User: The target is a Chryseobacterium peptidase C39 domain-containing protein: MIGKYEYLLSFNFLLNKFVKQHKKAGKIRDYNIPIEDYNFYSFYNILQNDFDIESMVVRLDDWNDIEELSFPAIAFLKINGGIFVLMHDYRDGKVFWESKEYGKQVNTFSLFKKISDQVFLIS

The starting nanobody is: QLQLVESGGGLVQAGGSMRLSCAASGSSALGIVGWHRQAPGKQRELVAAILRDYPAYDDSVKGRFTISRDNTKNTVYLQMNSLKVEDTAVYYCARKRKRPGDAEYWGQGTQVTVSS

Where does it sit?

Advisor: CDR2 meets the target's acidic stretch from Asp61 to Glu68, CDR3 lies along target Phe71, and the framework reaches target Glu54. Numbering is sequential along each chain. All structures and outcomes here are computed, not measured. Substituted residues are always the binder's, and their contact partners the target's.

User: What about glutamate in place of Arg52, arginine in place of Tyr54 and serine in place of Lys98?

Advisor: Arg52 pairs with Asp65, Tyr54 hydrogen-bonds to Asp61 and Asp65, and Lys98 to the backbone around Glu68. Predicted affinity is far lower, with no reliable placement and no single substitution to blame.

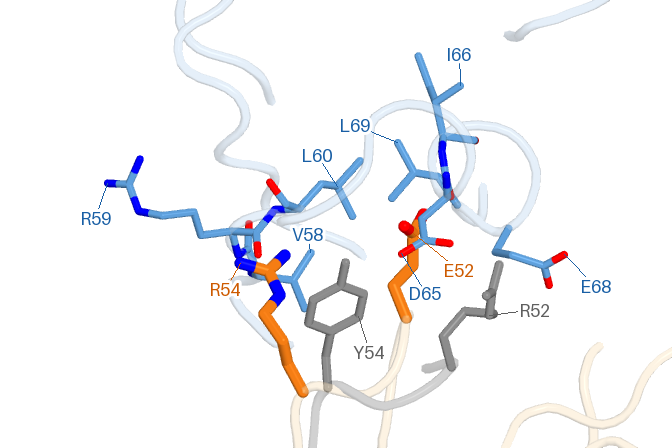
Arg54 and Glu52 (orange, old side chains gray) are overlaid on the parent pose near target Asp65 and Glu68 (blue). Throughout, dashed lines are the polar contacts of just the one model drawn; the text follows the consensus of the predictions, so the two can differ.

User: Arginine in place of Leu51, leucine in place of Lys98 and glutamine in place of Pro100?

Advisor: Leu51 touches Glu68 and Ile122, Lys98 holds target backbone, and Pro100 meets Gln21 and Pro72. Computed binding goes down sharply, leaving the pose uncertain.

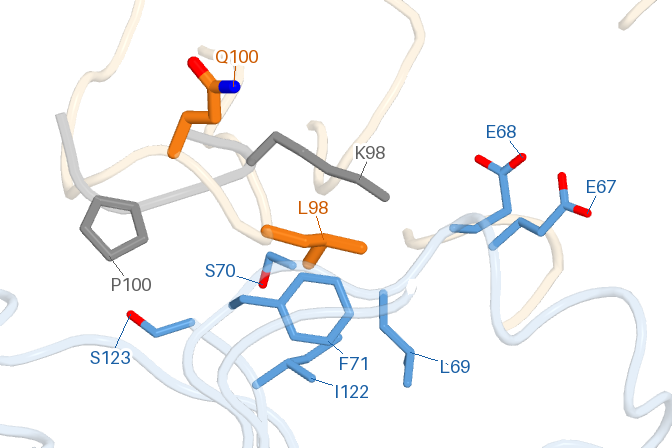
Leu98 and Gln100 are overlaid near target Leu69 and Phe71.

User: Serine in place of Tyr54, leucine in place of Lys96 and threonine in place of Pro100?

Advisor: Tyr54 covers Val58 and Leu60, Lys96 pairs with Glu54, and Pro100 touches Pro72. This mutant is expected to be a much weaker binder, without a dependable pose to explain why.

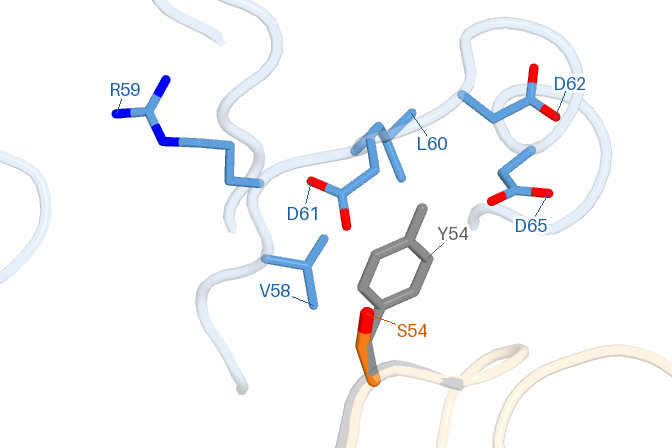
Ser54 is overlaid near target Leu60 and Asp65.

User: Phenylalanine in place of Tyr54?

Advisor: The tyrosine bonds to Asp65 and the Asp61 backbone. Predicted affinity is much lower. No convincing pose emerges, but the missing hydroxyl probably matters.

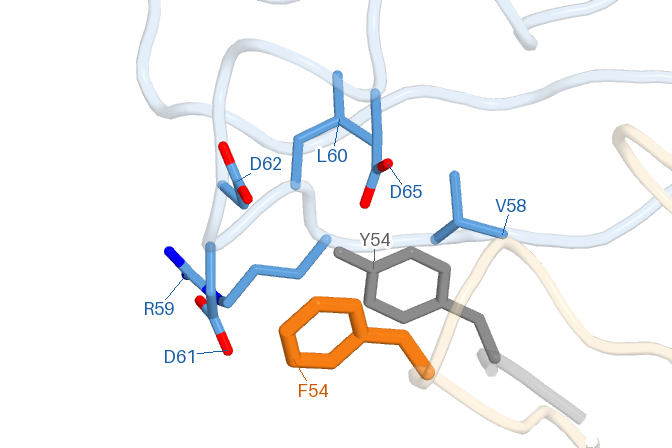
Phe54 appears with target Asp61 and Asp65.

User: Isoleucine in place of Leu51?

Advisor: The leucine rests against Glu68 and Ile122. The modelled interface deteriorates. Isoleucine trades Ile122 for Leu69, and its earlier branching may fit less well.

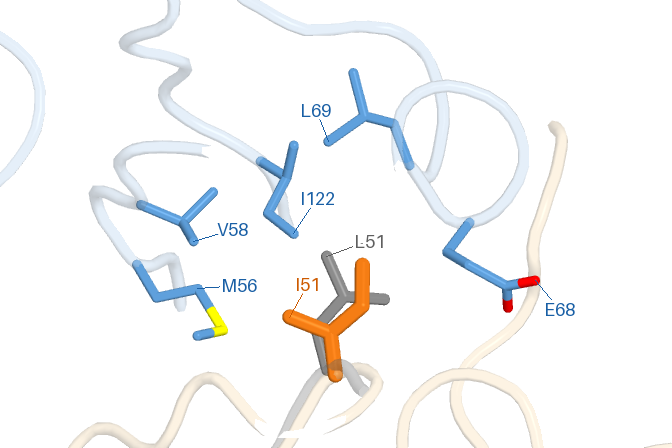
Ile51 appears with target Glu68, Leu69 and Ile122.

User: Serine in place of Tyr54, alone?

Advisor: Tyrosine lies across Val58, Leu60, Asp61 and Asp65. Computed binding goes up, and this becomes the parent sequence. Serine keeps both hydrogen bonds and adds one from its backbone to Asp65, while binder Arg52 switches from Asp65 to Glu67. A smaller hydroxyl-bearing residue may let the loop settle closer.

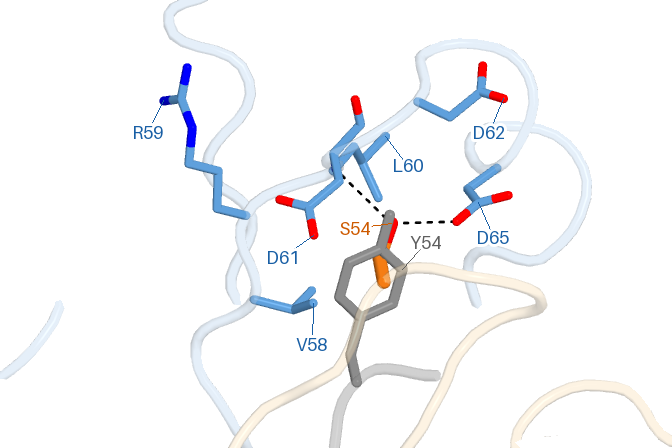
Ser54 is shown with target Leu60, Asp61 and Asp65.

User: Arginine in place of Leu51?

Advisor: Leu51 now contacts Val58, Glu68 and Leu69. The substitution is predicted to weaken binding greatly, with no trustworthy pose. This partly hydrophobic spot may not accommodate a long, charged side chain.

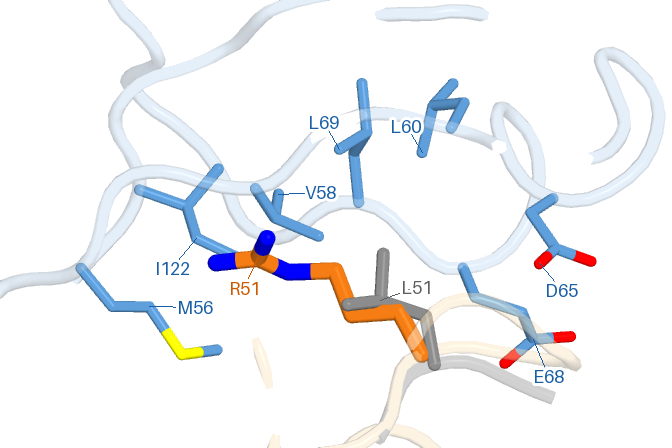
Arg51 is overlaid near target Val58 and Leu69.

User: Serine in place of Leu51, tyrosine in place of Lys98 and glutamine in place of Pro100?

Advisor: Leu51 and Lys98 both touch Leu69, and Pro100 meets Gln21, His22 and Pro72. Predicted affinity is far lower. The placement is unreliable, and the three effects cannot be separated.

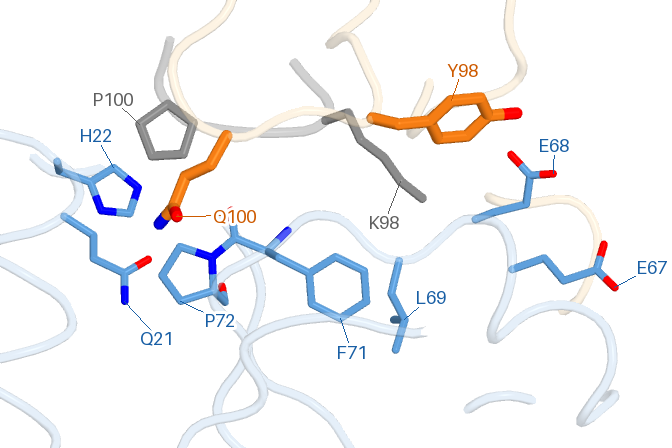
Tyr98 and Gln100 are overlaid near target Phe71 and Pro72.

User: Threonine in place of Asp53?

Advisor: Asp53 bonds through its backbone to Asp65, with its charge near Asp62 and Asp65. The modelled interface improves greatly, giving a new parent sequence. Threonine keeps that bond and adds a side-chain bond to Asp65, and binder Arg69 pairs with Glu68. Relief of charge repulsion probably contributes.

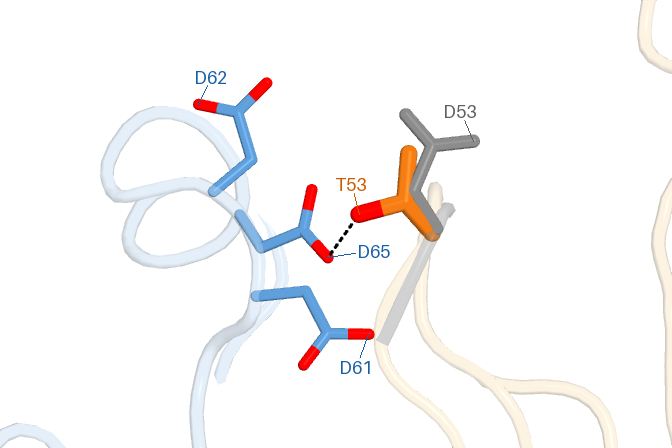
Thr53 appears with target Asp61, Asp62 and Asp65.

User: Isoleucine in place of Ser54, glutamate in place of Asp58 and histidine in place of Arg97?

Advisor: Ser54 bonds to Asp61 and Asp65, while Asp58 grazes Tyr44 and Arg97 grazes Ser70 and Ser123. Computed binding goes down steeply, without a reliable pose. Losing the serine hydroxyl is one possible cause.

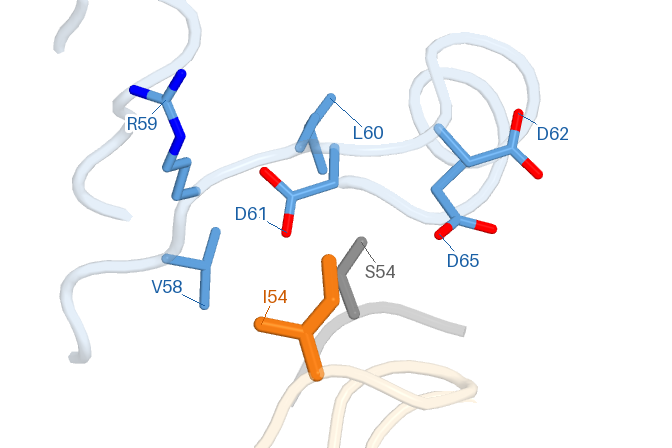
Ile54 is shown with target Asp61 and Asp65.

User: Arginine in place of Ala49?

Advisor: Ala49 sits against Met56. The mutant is expected to be a far weaker binder. Arginine keeps Met56, pairs with Glu54 and bonds to the Ser123 backbone, so the contacts do not explain the loss.

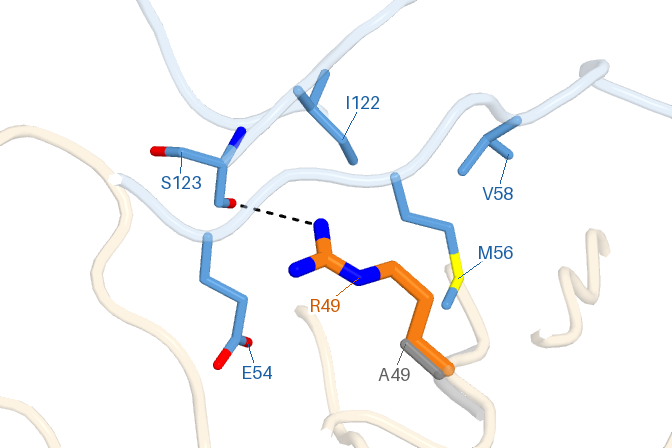
Arg49 appears with target Glu54, Met56 and Ser123.

User: Threonine in place of Pro100?

Advisor: Proline nestles against Gln21, His22 and Pro72. The modelled interface deteriorates badly. Threonine only brushes Ser70 and Ser123, suggesting that the ring provides packing and perhaps holds the loop's shape.

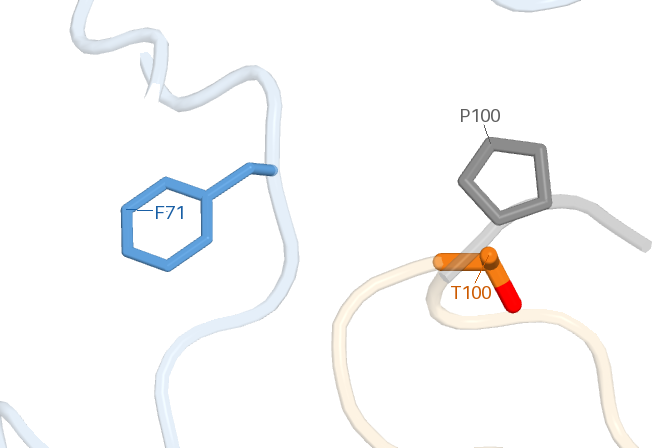
Thr100 appears with target Phe71, the old binder overlaid on the new pose.

User: Methionine in place of Ile32, lysine in place of Leu51 and leucine in place of Ala56?

Advisor: Ile32 skims the surface around Ser70, Leu51 contacts Asp65, Glu68 and Leu69, and Ala56 meets Met56 and Val58. Predicted affinity is much lower. Met32 reaches Ser70, and Lys51 and Leu56 reach Glu68 and Leu69, but the pose shifts and binder Thr53 loses its Asp65 bonds. Added bulk may displace the loop.

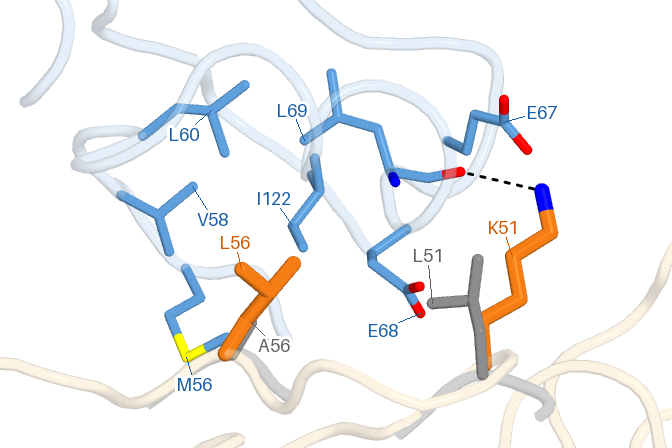
Lys51 and Leu56 appear with target Glu68 and Leu69, the old binder overlaid on the new pose.

User: Leucine in place of Ser28, serine in place of Leu30 and threonine in place of Pro55?

Advisor: The first two lack steady contacts, and Pro55 grazes Val58 and Asp61. Together the substitutions are predicted to strengthen binding, and all enter the parent sequence. The new residues hardly touch the target, but binder Gly31 gains a backbone bond to Glu68, and Ile32 settles against Leu69 and Ile122. The benefit seems indirect, and no single substitution can be credited.

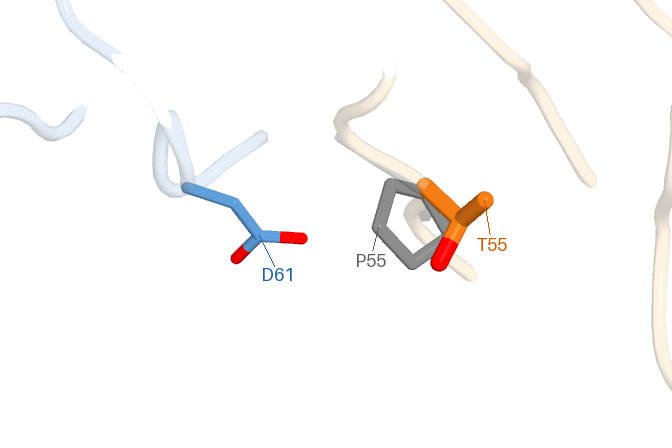
Thr55 is shown with target Asp61.

User: Tyrosine in place of Ser54?

Advisor: Serine touches Leu60 and bonds to Asp61 and Asp65. Computed binding goes down a long way. Tyrosine bonds to Asp61, Asp62 and Asp65, but the backbone bonds from position 54 to Asp65 and from Gly31 to Glu68 disappear, perhaps because the ring needs more room.

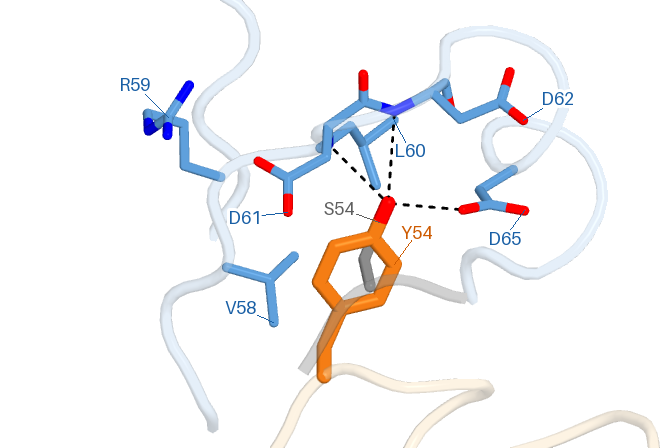
Tyr54 appears with target Asp61, Asp62 and Asp65.

User: Isoleucine in place of Ser30?

Advisor: Ser30 lightly touches Glu68. Predicted affinity is about the same, so the parent sequence stays. Isoleucine is equally peripheral, which probably explains the tolerance.

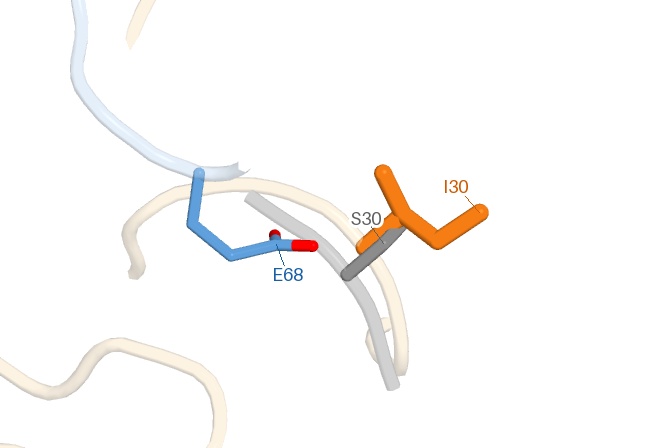
Ile30 is shown with target Glu68.

User: Lysine in place of Arg52?

Advisor: Arg52 forms salt bridges with Glu67 and Glu68. Computed binding holds roughly steady, and arginine stays. Lysine retains the Glu68 bridge, which may be enough.

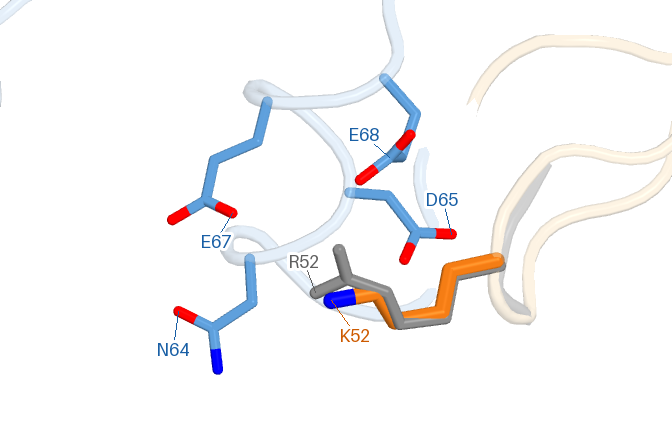
Lys52 appears with target Glu67 and Glu68.

User: Glutamate in place of Ser54, and tryptophan in place of both Tyr57 and Asp58?

Advisor: Ser54 bonds to Asp61 and Asp65, Tyr57 brushes Met56, and Asp58 bonds to Tyr44. The modelled interface deteriorates severely. Trp57 has no steady partner, and Trp58 leans on Tyr44. The new glutamate lies near Asp61 and Asp65, so repulsion plausibly contributes.

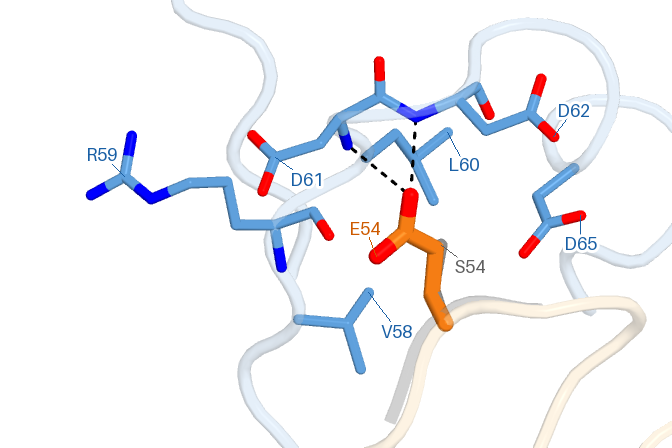
Binder Glu54 is shown with target Asp61 and Asp65.

User: Asparagine in place of Arg97?

Advisor: Arg97 hydrogen-bonds to His22. Predicted affinity is essentially unchanged, and the parent sequence is kept. Asparagine only grazes Ser70 and Ser123, but new contacts from binder Lys98 and Arg99 may compensate.

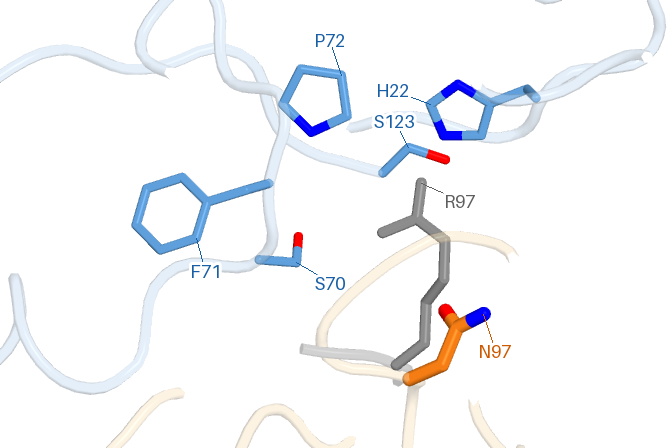
Asn97 appears with target His22, Ser70 and Ser123.

User: Which design is best overall?

Advisor: The one carrying Leu28, Ser30, Thr53, Ser54 and Thr55, expected to be a far stronger binder than the start: QLQLVESGGGLVQAGGSMRLSCAASGSLASGIVGWHRQAPGKQRELVAAILRTSTAYDDSVKGRFTISRDNTKNTVYLQMNSLKVEDTAVYYCARKRKRPGDAEYWGQGTQVTVSS

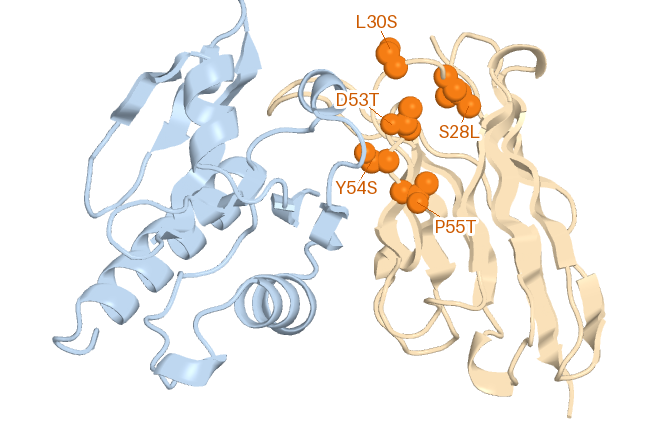
The final complex shows the target in pale blue, the binder in pale orange and the substituted side chains as orange spheres.

User: What does this target want from a binder?

Advisor: The predictions favor small, neutral hydroxyl-bearing residues at binder positions 53 and 54, hydrogen-bonding to target Asp65 and the Asp61 backbone. They favor leucine at 51, alanine at 49 and proline at 100, with either arginine or lysine at 52 facing target Glu68. Binder Ile32 and Ala56 supply hydrophobic packing, Lys98 grips target backbone, and framework His36, Arg44 and Leu46 surround target Glu54, although no mutant isolates their contributions. Positions 30 and 97 tolerate isoleucine and asparagine respectively.

The predictions disfavor acidic residues beside the target's aspartates, a bulky or hydroxyl-free residue at 54, and arginine at 49 or 51, however acidic the surrounding surface.